The target is a bacterial ATP-cone domain-containing protein.

Target sequence: MFKKIKKRDGRIVKFNQRKITDAIFKAGQETREFGLDISKKLSNKVLDRAKEIIRDDIPAVEQIQDIVETVLIESRYIKTAKAYIIYRDQHARIRDLKKTISLDLVDEYINNEDWRVNENSNMTYSLQGLNNHISSVISSHYWLYKIRN

Starting minibinder sequence: HLSKEEQSEIHSEKLQPELAQVLEKFKAQFPEASEENVNQVEFFLDDVWDYVMYKYDEMLANQ

A model of the two together, with the target as the first chain:
Amino acid sequence: MFKKIKKRDGRIVKFNQRKITDAIFKAGQETREFGLDISKKLSNKVLDRAKEIIRDDIPAVEQIQDIVETVLIESRYIKTAKAYIIYRDQHARIRDLKKTISLDLVDEYINNEDWRVNENSNMTYSLQGLNNHISSVISSHYWLYKIRN
Amino acid sequence: HLSKEEQSEIHSEKLQPELAQVLEKFKAQFPEASEENVNQVEFFLDDVWDYVMYKYDEMLANQ
Repeated sequence: MFKKIKKRDGRIVKFNQRKITDAIFKAGQETREFGLDISKKLSNKVLDRAKEIIRDDIPAVEQIQDIVETVLIESRYIKTAKAYIIYRDQHARIRDLKKTISLDLVDEYINNEDWRVNENSNMTYSLQGLNNHISSVISSHYWLYKIRN
Repeated sequence: HLSKEEQSEIHSEKLQPELAQVLEKFKAQFPEASEENVNQVEFFLDDVWDYVMYKYDEMLANQ
């Protein structure tokens, strides 16, 4: 099982198969060809194929995405393969536009050795607290964006 | 009892539904948001997951 993956921008991050499964699921739901159960099976096929083809311990995200497309076509989900390709291209473009969304409070939390330092020695950061902070930041910036446009 | 890898996996399993809920809260609060806006939020949340797991695993390595 892969432990890490190399993103298009060169970052090496933790491997997360759920991201693969969710992308296949979204495409399969858009085309109405399949649901979550088939998406999980297809995701496992992608990993099995990736272990056969990719010799490096750290796959590139583009290699995984190419394999997703191949698995969808070989499994005869042609409409979903087309939707996945379009989604993949849109995600690449949306990622380039990421900096137009100002999420300063989330950056503060994400980068924040300081938020961990500013907490009591007995306190662990709360995942629900993170959820609330990120939700609030997104809502505030979207509302301001919406009013100004 | 738990290895660093096991602790990391458990944390990722807890983090994922929280970030999924962030997306659902956004959709519920702004049902008029375009597909592009929803995708921008999804993309940002992917990066949040990557960063939080990086910081968590870094914390485990320094124990």

All structures here, and all verdicts on whether a mutation helps, harms or preserves binding, are computed rather than measured.

What does glycine in place of Gln29 do to the binder?

It is predicted to be neutral, so the starting design remains the baseline. Gln29, at the end of the first helix, hydrogen-bonds to the target's Ser139, while glycine makes no lasting contact. That bond appears dispensable, though new contacts elsewhere may compensate.

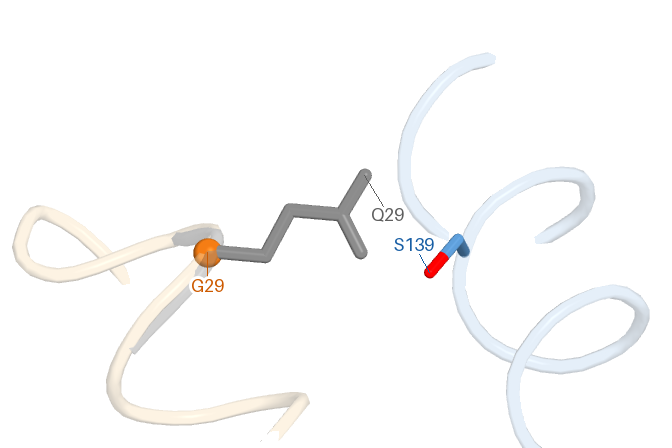
Glycine (orange) in place of Gln29 (gray), with the target's Ser139 (blue). Dashes in these pictures mark polar contacts in a single prediction; the discussion ignores those that don't recur across predictions.

How does tryptophan in place of Phe44, in the second helix, fare?

This mutation is predicted to be deleterious. Phenylalanine rests against the target's Leu103 and Val106, whereas tryptophan meets Lys98, Ser102, Ile134 and Ile138. The larger ring probably cannot settle into the same hydrophobic spot, and the binder's Asp47 loses its salt bridge to target Arg11.

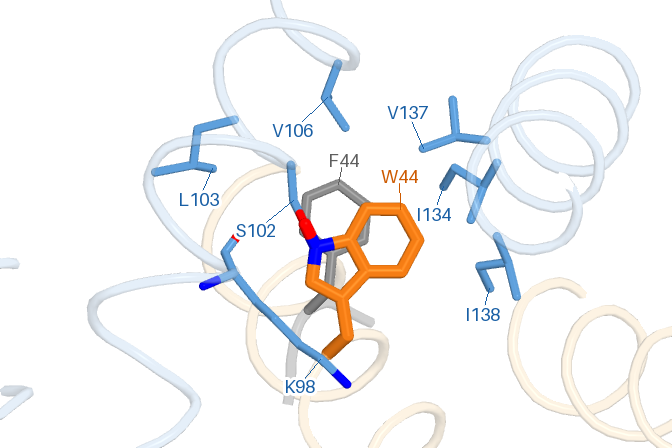
Tryptophan in place of Phe44, with target residues including Leu103, Val106 and Ile138.

What about tryptophan in place of Met53, further along that helix?

The mutation is predicted to be strongly deleterious. Methionine lies against the target's Lys14, but tryptophan finds no stable partner and the binder shifts position. A slim, flexible side chain may fit along the lysine better than a rigid ring.

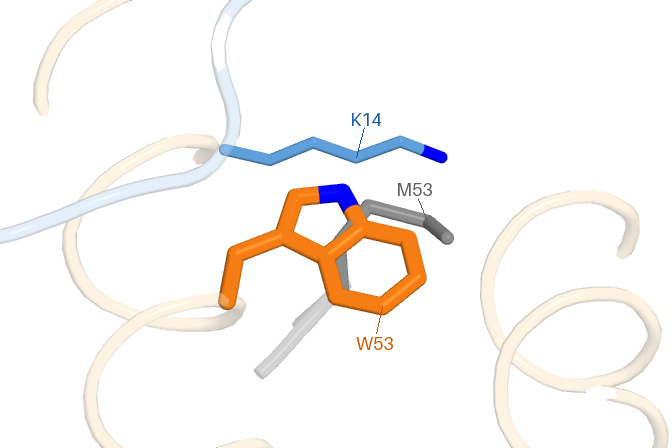
Tryptophan in place of Met53, with the target's Lys14.

Does glutamate in place of Gln29 make a difference?

The change is predicted to be neutral. Glutamate is similar in shape and keeps the hydrogen bond to the target's Ser139. Together with the glycine mutant, this suggests a tolerant position.

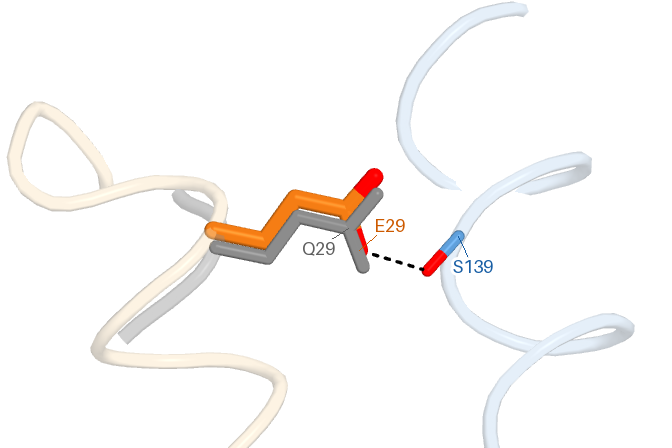
Glutamate in place of Gln29, with the target's Ser139.

What happens with serine in place of Tyr51, in the second helix?

The effect is predicted to be deleterious. Tyrosine presses against the target's Ile110, while serine only grazes Arg11, Leu103, Val106 and Asp107. It is probably too small and polar to cover this surface, and the binder's Phe44 also loses contact with target Leu103.

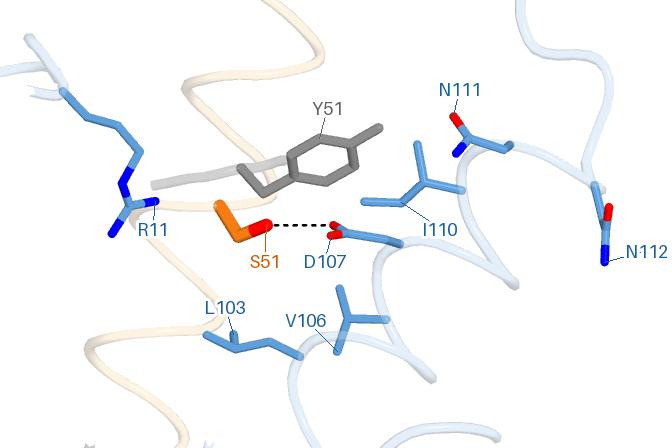
Serine in place of Tyr51, with target residues including Val106, Asp107 and Ile110.

And glutamine in place of Met59, near the binder's C-terminus?

This one is predicted to be neutral. Methionine has no persistent target contact in this baseline, and glutamine merely brushes the target's Arg116, so there seems little to gain or lose.

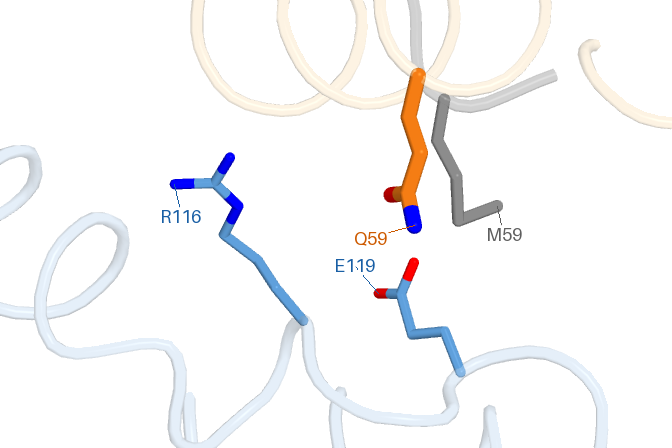
Glutamine in place of Met59, with the target's Arg116 and Glu119.

How does the binder respond to serine in place of Leu19, in the first helix?

Serine is predicted to be deleterious. Leucine only skims the target's Ile134, and serine has no lasting contact, a small difference that hardly explains the result. The binder does shift, so leucine may support its fold or orientation.

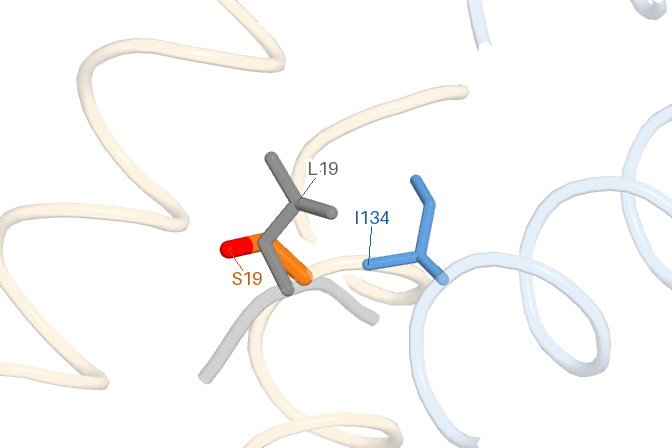
Serine in place of Leu19, with the target's Ile134.

What comes of proline in place of Glu18, its neighbour?

The mutation is predicted to be strongly deleterious. Glu18 touches the target's Leu127 and hydrogen-bonds to Asn131, partly through the backbone, while the mutant cannot be placed reliably on the target. Proline lacks both the carboxylate and a backbone NH, so it may distort the helix as well as remove bonds.

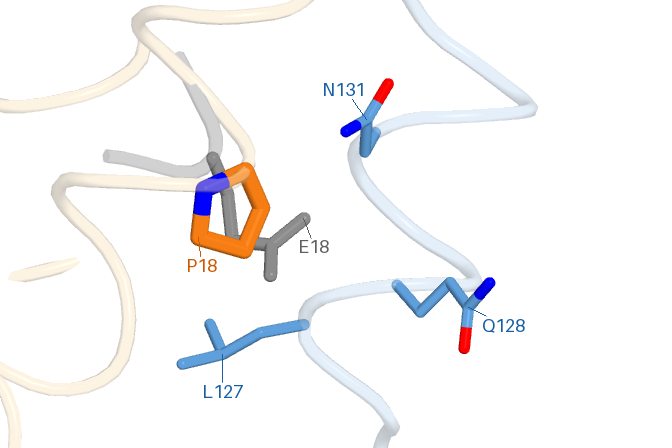
Proline in place of Glu18, overlaid on the baseline's pose, with the target's Leu127, Gln128 and Asn131.

What does threonine in place of Val41 do in the second helix?

It is predicted to be beneficial, and this mutant becomes the baseline. Threonine has valine's branched shape, with a hydroxyl replacing a methyl, and both sit against the target's Ile138. The binder's Tyr56 gains a contact with target Val117, but the local contacts do not explain the improvement.

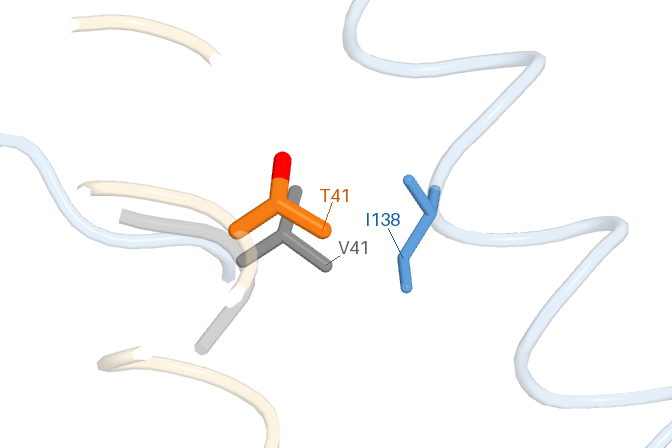
Threonine in place of Val41, with the target's Ile138.

With Thr41 carried forward, how does leucine in place of Val22 fare?

This first-helix mutation is predicted to be strongly deleterious. Valine fits against the target's Asn131 and Ser135, whereas leucine meets Asn131 and Ile134. The binder moves, and its Gln21 and Glu18 each lose a hydrogen bond to target Asn131. The longer side chain plausibly crowds a close fit.

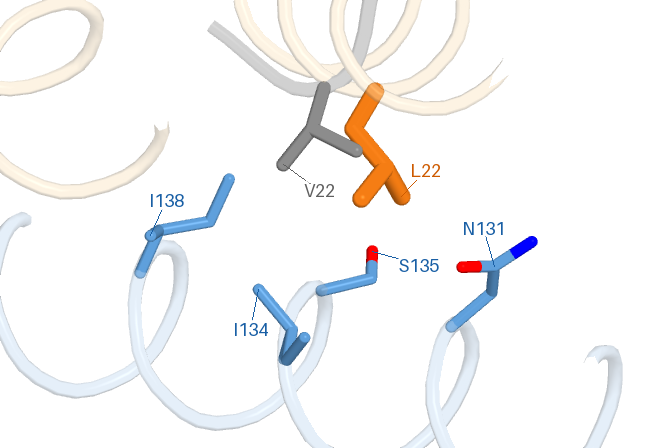
Leucine in place of Val22, with the target's Asn131, Ile134, Ser135 and Ile138.

What about aspartate in place of Hist11's position in the first helix, that is, in place of His11?

Aspartate is predicted to be strongly deleterious. Histidine lies against the target's Met123 and Tyr125 and hydrogen-bonds to the latter, but no dependable bound arrangement emerges for the mutant. A short, charged side chain likely suits these largely nonpolar neighbours poorly.

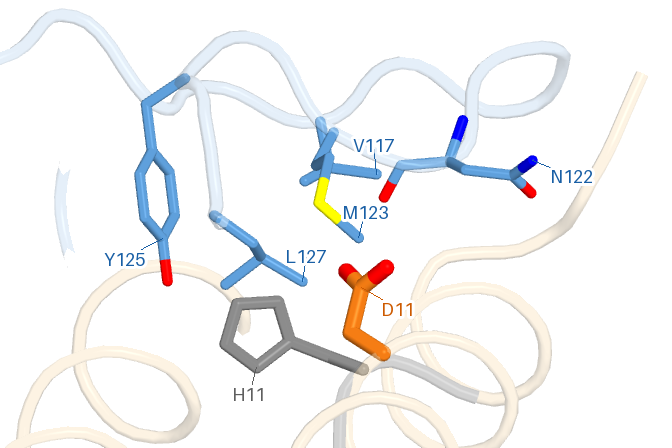
Aspartate in place of His11, overlaid on the baseline's pose, with target residues including Met123, Tyr125 and Leu127.

Does histidine in place of Glu32, in the loop between the helices, change anything?

It is predicted to be strongly deleterious. Glutamate forms a salt bridge with the target's Lys146 and a hydrogen bond with Tyr142, and histidine keeps neither. The negative charge probably helps anchor the loop.

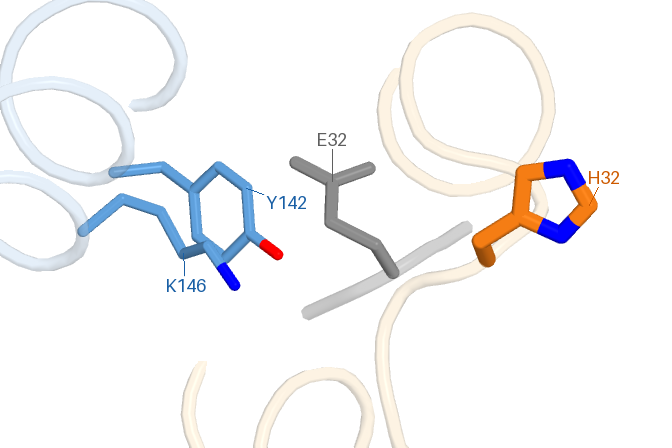
Histidine in place of Glu32, with the target's Tyr142 and Lys146.

What happens with leucine in place of Phe43, in the second helix?

Leucine is predicted to be beneficial and joins Thr41 in the baseline. Phenylalanine contacts the target's Tyr87, His91 and Ile94, and leucine trades Tyr87 for Arg95. The binder's Asn39 and Glu42 now reach target His91, although some contacts go, including Asn39's hydrogen bond to target Lys26. A smaller hydrophobic side chain may let this stretch settle more comfortably.

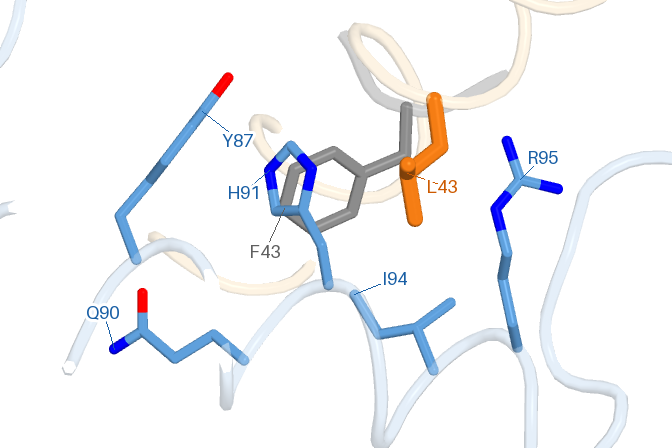
Leucine in place of Phe43, with target residues including Tyr87, His91, Ile94 and Arg95.

And lysine in place of Glu36, early in the same helix?

The charge reversal is predicted to be deleterious. Glutamate leans on the target's Ile94 and forms a salt bridge with Lys99, while lysine holds neither contact, probably because like charges repel. The binder's Gln40 also loses its hydrogen bond to the backbone of target Lys99.

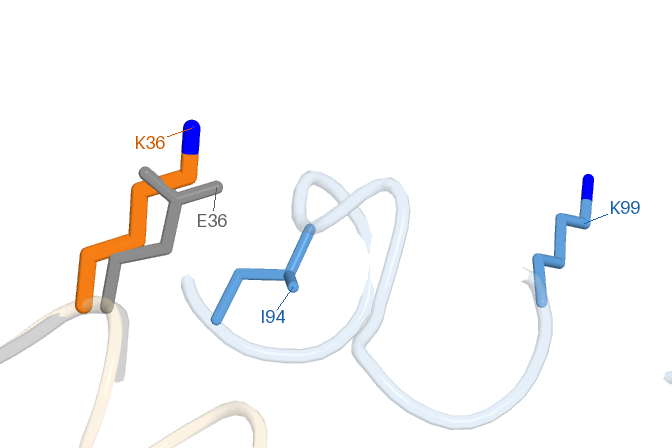
Lysine in place of Glu36, with the target's Ile94 and Lys99.

How does phenylalanine in place of Leu15 sit in the first helix?

This mutation is predicted to be strongly deleterious. Leucine nestles against the target's Leu127, whereas the mutant's placement is too uncertain to assign contacts. Both side chains are hydrophobic, so the ring's size or shape is the likelier problem.

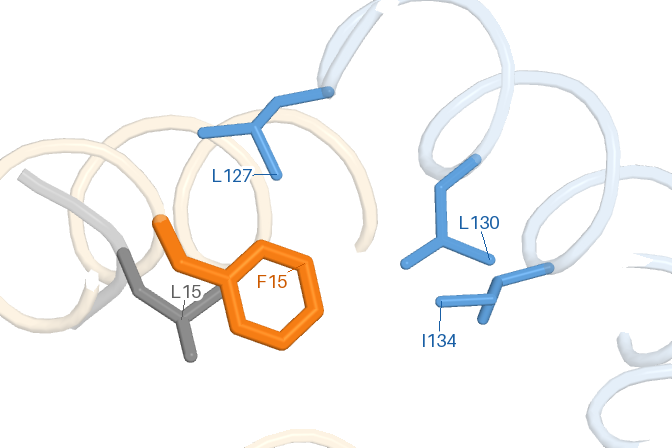
Phenylalanine in place of Leu15, with the target's Leu127, Leu130 and Ile134.

What does isoleucine in place of Phe44 do?

The change is predicted to be strongly deleterious. In this baseline, phenylalanine is surrounded by the target's Ile101, Leu103, Val106, Val137 and Ile138, while isoleucine reaches only Ser102 and Ile138. Since tryptophan also fares worse, this pocket seems to suit phenylalanine's particular size and shape.

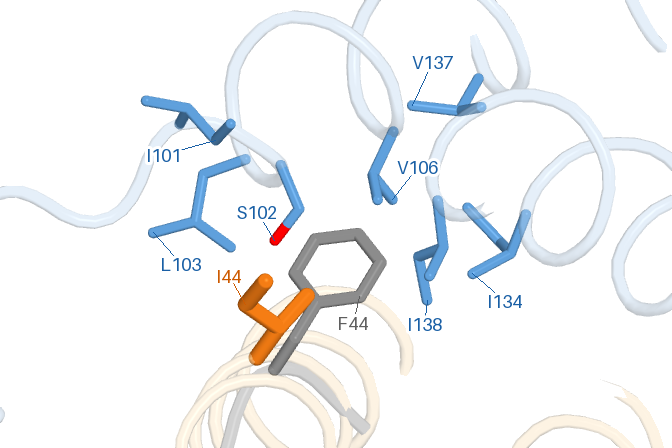
Isoleucine in place of Phe44, with target residues including Ile101, Leu103, Val106, Val137 and Ile138.

Which design comes out best overall?

It carries threonine in place of Val41 and leucine in place of Phe43, a combination predicted to be strongly beneficial relative to the start.

Its sequence is: HLSKEEQSEIHSEKLQPELAQVLEKFKAQFPEASEENVNQTELFLDDVWDYVMYKYDEMLANQ

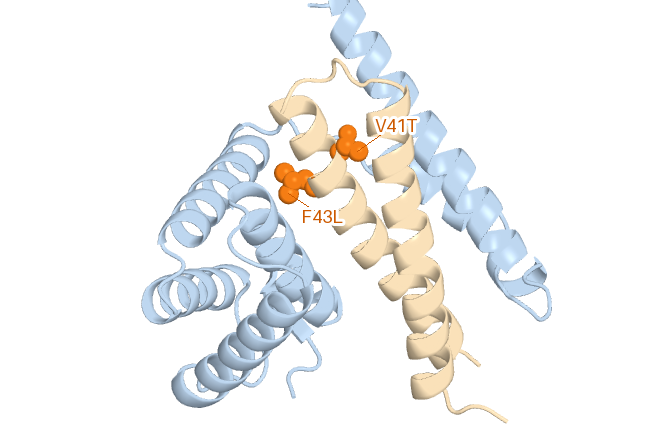
The final complex, with the target pale blue, the binder pale orange, and its Thr41 and Leu43 side chains as orange spheres.

What does this target want from a binder?

The predictions favor closely fitted hydrophobic side chains. On the binder's second helix, that means Phe44 in the pocket around target Leu103 and Val106, Tyr51 against target Ile110, and Met53 along target Lys14. Leucine is preferred to phenylalanine at position 43, and threonine to valine at 41. On the first helix, they favor keeping His11, Leu15 and Leu19, along with Glu18 and a compact Val22 beside target Asn131.

They also favor acidic side chains at binder positions 32 and 36, facing the target's Lys146 and Lys99. The binder's Asp46, Asp47 and Asp50 form further modelled salt bridges, though no mutant tests them. Positions 29 and 59 tolerate the mutations tried. The changes to avoid, on these predictions, are extra bulk at 15, 22, 44 or 53, smaller side chains at 19, 44 or 51, aspartate at 11, proline at 18, and loss of the negative charge at 32 or 36.